The target was an HD domain-containing protein from Bacteroidota.

Target sequence: MLERIQKFREYLDYVERHYLNVQKAWLEIKLQCNGKGFRFLDDDFVYHSIAAGVKAHDLSKLSAQEFTQYRQWFFPSEGEEKDKAAFDSAWEHHKANNDHHWQTWTKKYENHPYADAFVVEMVVDWMAMGYEFGDTPRQYYENNKDKIDLPQWAIDLMYDIFDCVCPVESN

Starting minibinder: MSEIIRRFEEAFERLLEKLPEADSPLSIFRAMKEFFKSLAEIFEESGPPPSESKEVSEFFDKKDEAMQRLLERIL

This is the structural model for those sequences.
């Protein structure tokens, strides 16, 4: 019991840390992309859609469908077996409830007039993960692009954002 | 044992009071962290008897259901 309680504390430390990194990433995008003509900074509806999504980022991780299943998978106590079926169920719930995942928004919202908000939130999430794991959102995308299915306009926007927040030294 | 259950009840009541009043996701995360920290302290302070007695396990299972219903309302 005590060891499992300590693993819940470790998982909650991670969830909080990632949430704070998401707030930092959103601030960094705003600063680095400012004045460059991005619609997501110039259109009030797109901007506030992103800000609302960032504010509510990954709250579903505390739901009954995700909390224990993710803790057990990523932070198992000694002798606790990883339950892949429970993890897969939590992952499906997480994708269904968090539109910043490309697997979700590309099916539900690709033609939505504010769909660029989901591209920005996706990049914010990748930046936040990168603060933890030491890569850039450009590196993450390029290492996984064979598995990531995005429309061309989203790829173009995403690379325009990368040029601001993780530019490549070409000289 | 009844002292352990009383302390768990108090920790859980503090969580139930904080979650509905949370003004941000960060407040929710911190309330949850405080709850699990309190549980860890209670178990650490309980002494030699097994902290996983049937009575403690049944208490935790019943309160977990109540906590999940509250989180569903917030989330």
């Amino acid at each position: 019991m005590l060891e499992r309680i300590q693993k819940f504390r470790e998982y909650l430390d991670y969830v909080e840390r990632h949430y704070l990194n998401v707030q930092k990433a959103w601030l960094e995008i705003k600063l680095q992309c400012n004045g460059k003509g991005f619609r997501f900074l110039d259109d009030d509806f797109v901007y506030h859609s992103i800000a609302a999504g960032v504010k509510a980022h990954d709250l579903s991780k505390l739901s009954a469908q995700e909390f224990t299943q993710y803790r057990q998978w990523f932070f198992p106590s000694e002798g606790e077996e990883k339950d892949k079926a429970a993890f897969d169920s939590a992952w499906e719930h997480h994708k269904a409830n968090n539109d910043h995942h490309w697997q979700t928004w590309t099916k539900k919202y690709e033609n939505h007039p504010y769909a660029d908000a989901f591209v920005v939130e996706m990049v914010v999430d990748w930046m936040a993960m990168g603060y933890e794991f030491g890569d850039t959102p450009r590196q993450y995308y390029e290492n996984n692009k064979d598995k990531i299915d995005l429309p061309q306009w989203a790829i173009d926007l995403m690379y325009d954002i990368f040029d601001c927040v993780c530019p490549v030294e070409s000289n | 044992m009844s002292e352990i259950i009383r302390r768990f009840e108090e920790a859980f009541e503090r969580l139930l009071e904080k979650l509905p009043e949370a003004d941000s996701p960060l407040s929710i995360f911190r309330a949850m962290k405080e709850f699990f920290k309190s549980l860890a302290e209670i178990f650490e302070e309980s002494g030699p008897p097994p902290s996983e007695s049937k009575e403690v396990s049944e208490f935790f299972d019943k309160k977990d259901e109540a906590m999940q219903r509250l989180l569903e309302r917030i989330l």

Every structure and binding change I describe was predicted by computation, not observed in an experiment.

## Step 1

We began with I28V and E44M. Binder I28 rested against target L62, while E44 touched target L2 and hydrogen-bonded to Q6.

In terms of predicted binding, the pair was neither a gain nor a loss, so the starting design remained the incumbent, our best so far. Valine still reached L62 and methionine L2. The hydrogen bond disappeared, so it was probably dispensable or offset by new packing elsewhere.

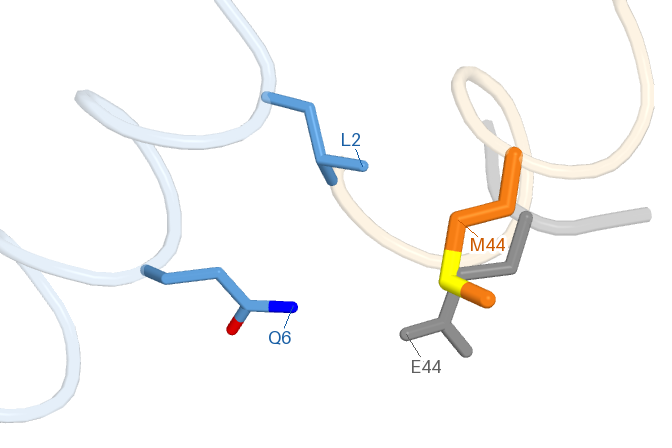
E44M beside target L2 and Q6, with the old side chain gray, the new one orange and target residues blue. Dashes in these pictures mark polar contacts in a single prediction; only those that persist from model to model count as bonds in the text.

## Step 2

Next came F29Q, R30G and E44Q. Binder F29 lay among target V15, E16, Y19, L59 and L62, R30 formed a salt bridge with E16, and E44 met L2 and Q6.

The computed verdict was strongly destabilizing for binding. No reliable pose emerged, but a polar amide plausibly suited that largely hydrophobic patch poorly, and glycine may have weakened the binder's second helix.

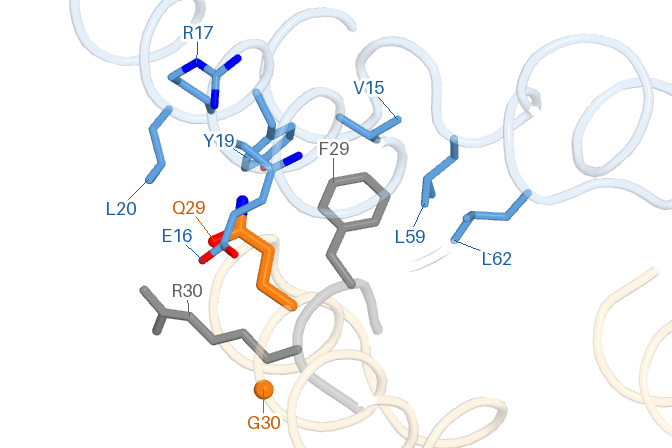
F29Q and R30G overlaid on the earlier pose, near target V15, E16, Y19 and L62.

## Step 3

This step combined I28E, K33F and F36S. Binder I28 touched target L62, K33 met L12 and paired with D13 and E16, and F36 nestled among target I5, F8, R9, L12 and F67.

The prediction marked these as sharply affinity-reducing. The binder could not be placed with confidence; I suspect losing both salt bridges and aromatic packing was costly.

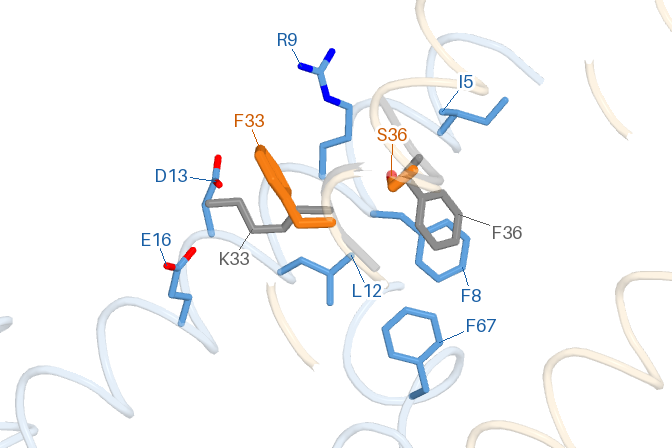
F36S and K33F overlaid on the earlier pose, near target F8, L12, D13, E16 and F67.

## Step 4

Then came R30K, at the salt bridge to target E16, and F36I, at the ring contacting target F8, F67 and their neighbors.

When modeled, the pair appeared to impair binding and left the pose uncertain. Charge and hydrophobic character were preserved, which suggested that side-chain shape mattered too.

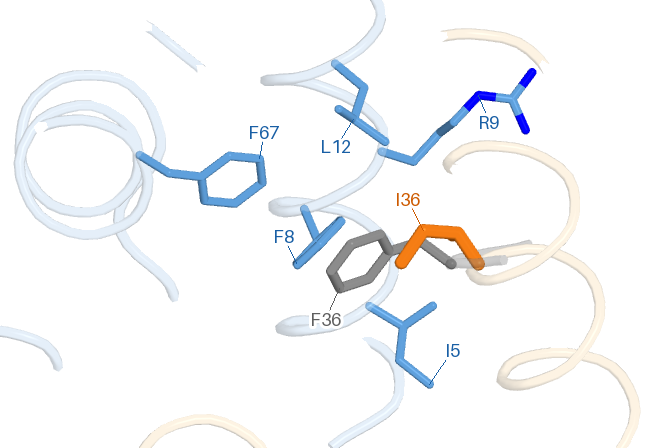
F36I with target I5, F8, R9, L12 and F67.

## Step 5

Here the replacements were I28F, M32I and A40V. Binder I28 contacted target L62, M32 lay against L12 and F67, and A40 just grazed L2, I5, Q6 and R9.

Introduced together, they compromised predicted affinity. There was no trustworthy pose to explain why, though added bulk or branching near the helical backbone may have disturbed the fit.

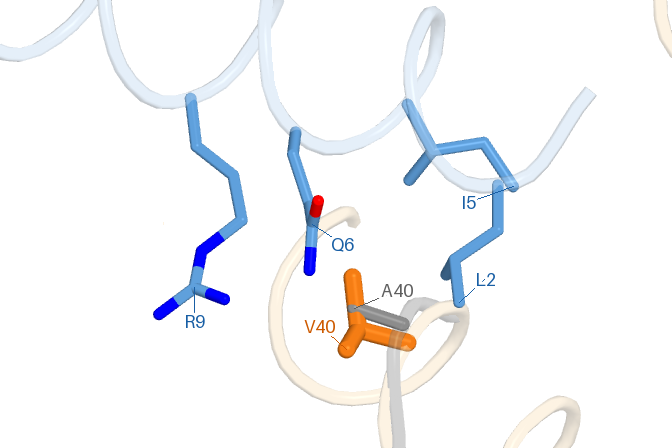
A40V with target L2, I5, Q6 and R9.

## Step 6

The binder's fourth helix received R69E, L71V and E72Y. R69 had no stable partner, while L71 and E72 only brushed target L62 and A64, respectively.

For predicted binding, this was an improvement, and all three were carried forward. Binder V71 packed against target L62, and Y72 met S60 and S63 and hydrogen-bonded to N97; E69 merely skimmed A64. The added packing may have outweighed the loss of polar links to target E16 and Q6.

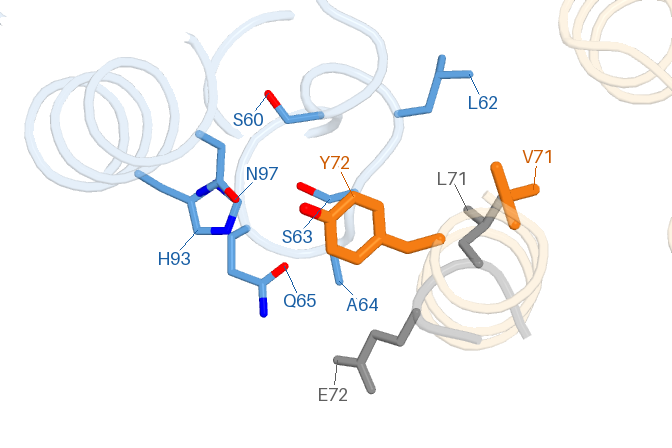
E72Y and L71V with target S60, L62, S63, A64 and N97.

## Step 7

The new incumbent received K37M, E52M and Y72M. Binder K37 leaned on target R9, E52 hydrogen-bonded to the backbone of target M1, and Y72 held the contacts just described.

The model's verdict was destabilizing for binding. Binder M37 still reached R9, but M52 and M72 found no lasting partners, which probably contributed to the decline.

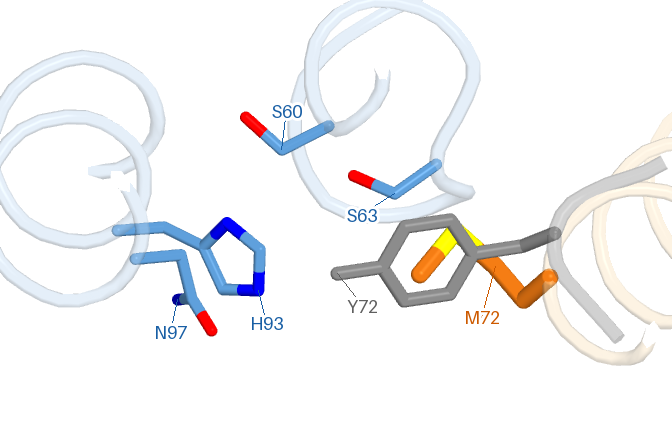
Y72M with target S60, S63, H93 and N97.

## Step 8

K37I and E52D again changed the binder residues touching target R9 and M1.

This pair was predicted to be strongly affinity-reducing, with no dependable pose. Perhaps the shorter aspartate could not reach the M1 backbone, or branched isoleucine fitted poorly beside R9.

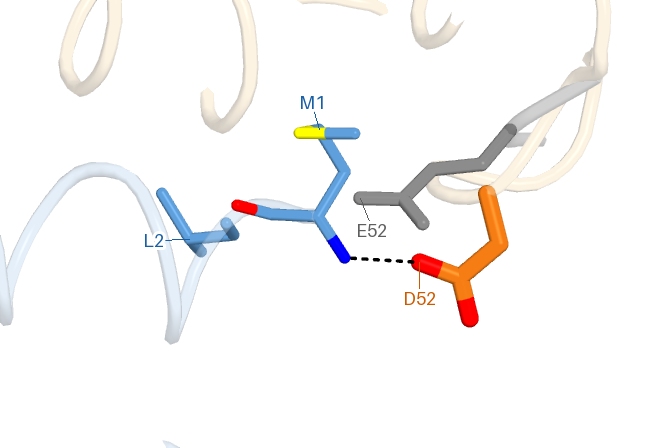
E52D with target M1 and L2.

## Step 9

Next were F29Y, M32R and V71K. All three original residues touched target L62; binder F29 also filled the patch around target V15 and Y19, and M32 reached L12 and F67.

As modeled, the combination appeared to impair binding severely. Its placement was unresolved, but bringing two charges and a hydroxyl onto hydrophobic surface likely meant shedding water with little in return.

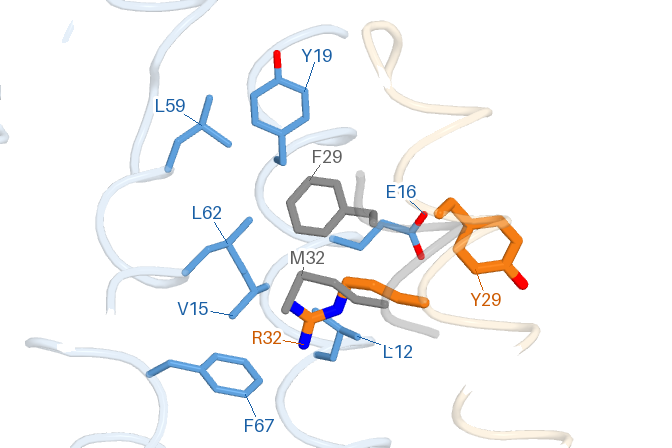
M32R and F29Y overlaid on the earlier pose, near target L12, Y19, L62 and F67.

## Step 10

F29R changed that same ring, alongside F60V and D61Y. Binder F60 sat against target M1, R4, I5 and F8, and D61 formed a salt bridge with R4.

Together they gave a badly compromised computed affinity and no credible pose. Removing two packed rings and a charge pair offered several possible causes, which this step could not separate.

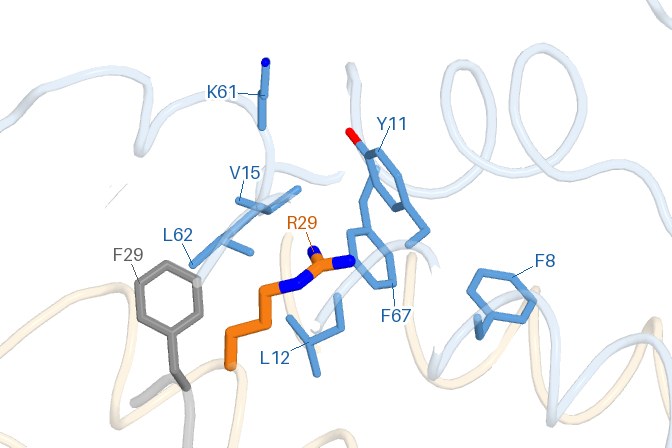
F29R overlaid on the earlier pose, near target L12, V15, L62 and F67.

## Step 11

We then had F43L and D64V. Binder F43 covered target M1, L2 and I5, while D64 hydrogen-bonded to target T68.

In terms of predicted binding, this was a large improvement, and both replacements joined the incumbent. Binder L43 kept M1 and L2, V64 packed against target F67, and binder S57 gained a hydrogen bond to R4. A nonpolar group may have suited the F67 neighborhood better than a carboxylate, although neither replacement was tested alone.

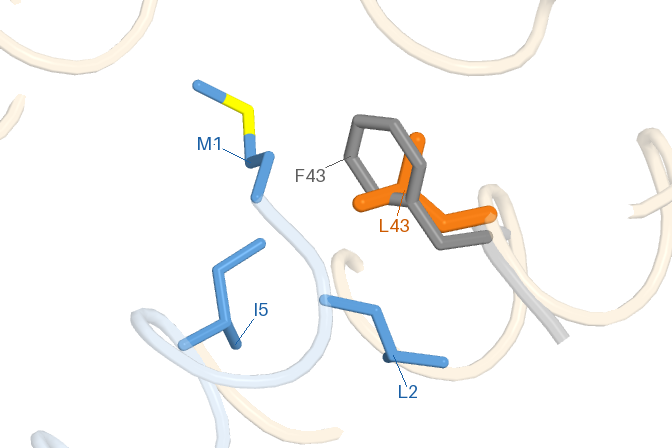
F43L with target M1, L2 and I5.

## Step 12

This step brought K33L, Y72H and L75Y. Binder K33 touched target L12 and paired with E16, Y72 met S63, and L75 met L59.

The predicted verdict was destabilizing for binding. Binder L33 lay against target R9 and L12, Y75 retained L59, and H72 made no consistent contact. Losing lysine's charge or the S63 contact may have hurt, even though binder R30 regained its bridge to E16.

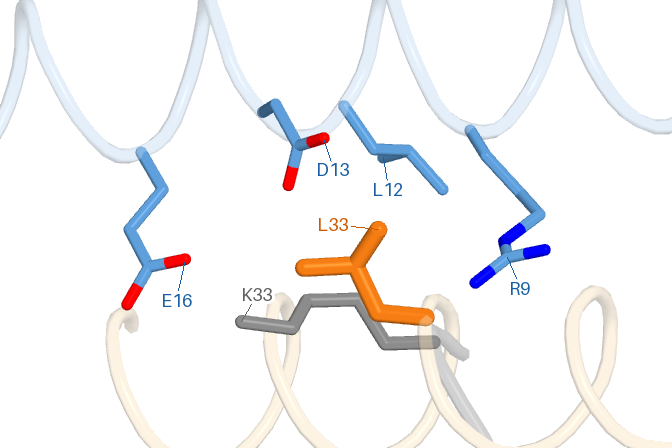
K33L with target R9, L12, D13 and E16.

## Step 13

Then came F29M, F36L and V56F. The binder's two rings flanked target L12, and V56 touched target M1.

In the model, these appeared to impair binding. Binder M29 no longer reached target L12 or L59, L36 lost L12 and F67, and F56 hardly met M1. The smaller side chains at 29 and 36 seemingly could not cover what the rings had.

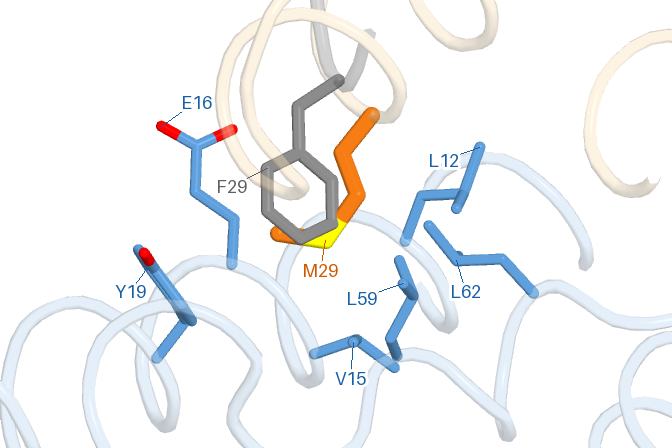
F29M with target L12, V15, E16, Y19, L59 and L62.

## Step 14

Here we had L26M, Q68G and Y72D. Binder L26 contacted target Y19 and L20, Q68 lay across L62, S63, A64 and F67, and Y72 touched S63.

Introduced into the binder, they improved predicted affinity, and all three were kept. Binder M26 added target E16, D72 retained S63, and G68 barely reached the target, while binder M67 gained target F67. Methionine's reach or repacking around glycine might have helped; evidently position 72 did not require a ring.

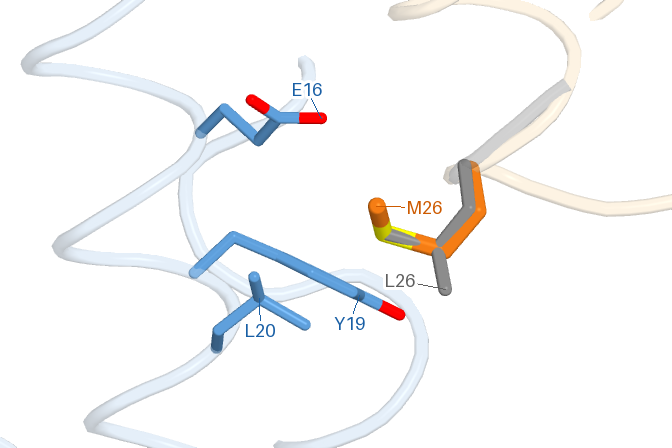
L26M with target E16, Y19 and L20.

## Step 15

F36V and E65I followed. Binder F36 was seated against target F8, R9, L12 and F67, while E65 only grazed A64.

For expected binding, this was a long step backward. Binder I65 remained peripheral, and V36 touched target I5, F8 and R9 but missed L12 and F67. Binder F29, M32 and K33 also lost contacts, suggesting that the ring had supported the surrounding packing.

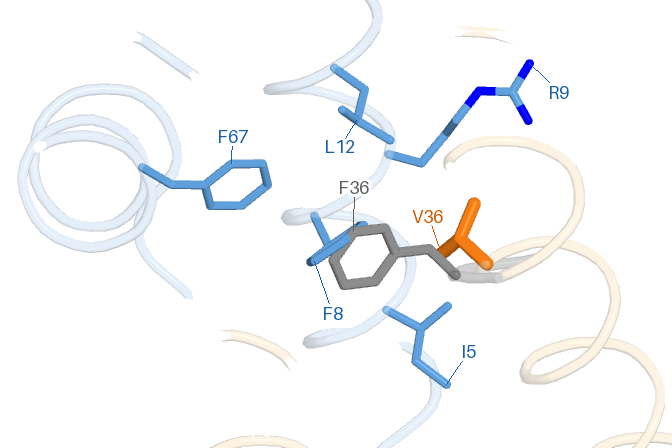
F36V with target I5, F8, R9, L12 and F67.

## Step 16

This step combined I28K, F29L and F36L. Binder I28 now only brushed target L62, while the rings spanned the surface from target F8 to Y19.

The computed verdict was heavily destabilizing for binding. Binder K28 had no steady partner, L29 lost target L12, Y19 and L59, and L36 lost F67. Again, hydrophobicity without the rings' breadth seemed insufficient.

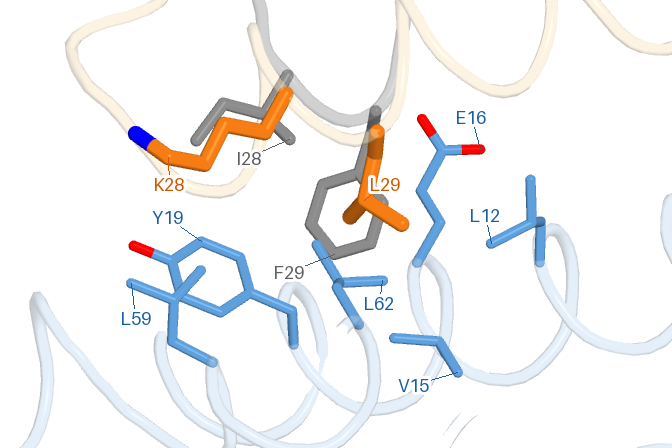
F29L and I28K with target L12, Y19, L59 and L62.

## What the predictions favored

The best design came from step 14 and was predicted to bind far better than the start. It carried L26M, F43L, D64V, Q68G, R69E, L71V and E72D.

Final sequence: MSEIIRRFEEAFERLLEKLPEADSPMSIFRAMKEFFKSLAEILEESGPPPSESKEVSEFFDKKVEAMGELVDRIL

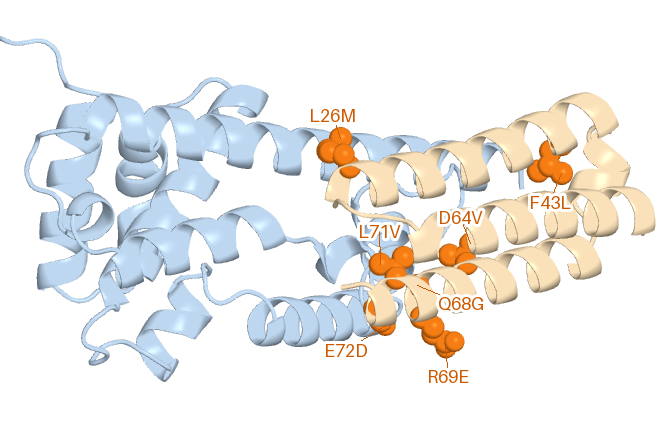
The final complex, with the target pale blue, the binder pale orange and side chains differing from the start as orange spheres.

So what did this target want? Replacements always came in groups, so these lessons are inferences. The predictions favored a hydrophobic center, with binder F29 and F36 flanking target L12, and M32 reaching target L62 and F67. Every variant replacing one of those three fared worse.

Around that center, they favored nonpolar binder side chains: M26 by target Y19 and L20, L43 and F60 near the target's amino terminus, V64 on F67 and V71 on L62. Complementary charges completed the interface, with binder K33 facing target D13 and E16, and binder D61 facing target R4. At binder position 72, both tyrosine and aspartate reached target S63 in improved designs.

The changes to avoid, by these predictions, were shrinking the central rings, putting polar or charged groups into the hydrophobic center, and trading binder K33 or K37 for nonpolar residues.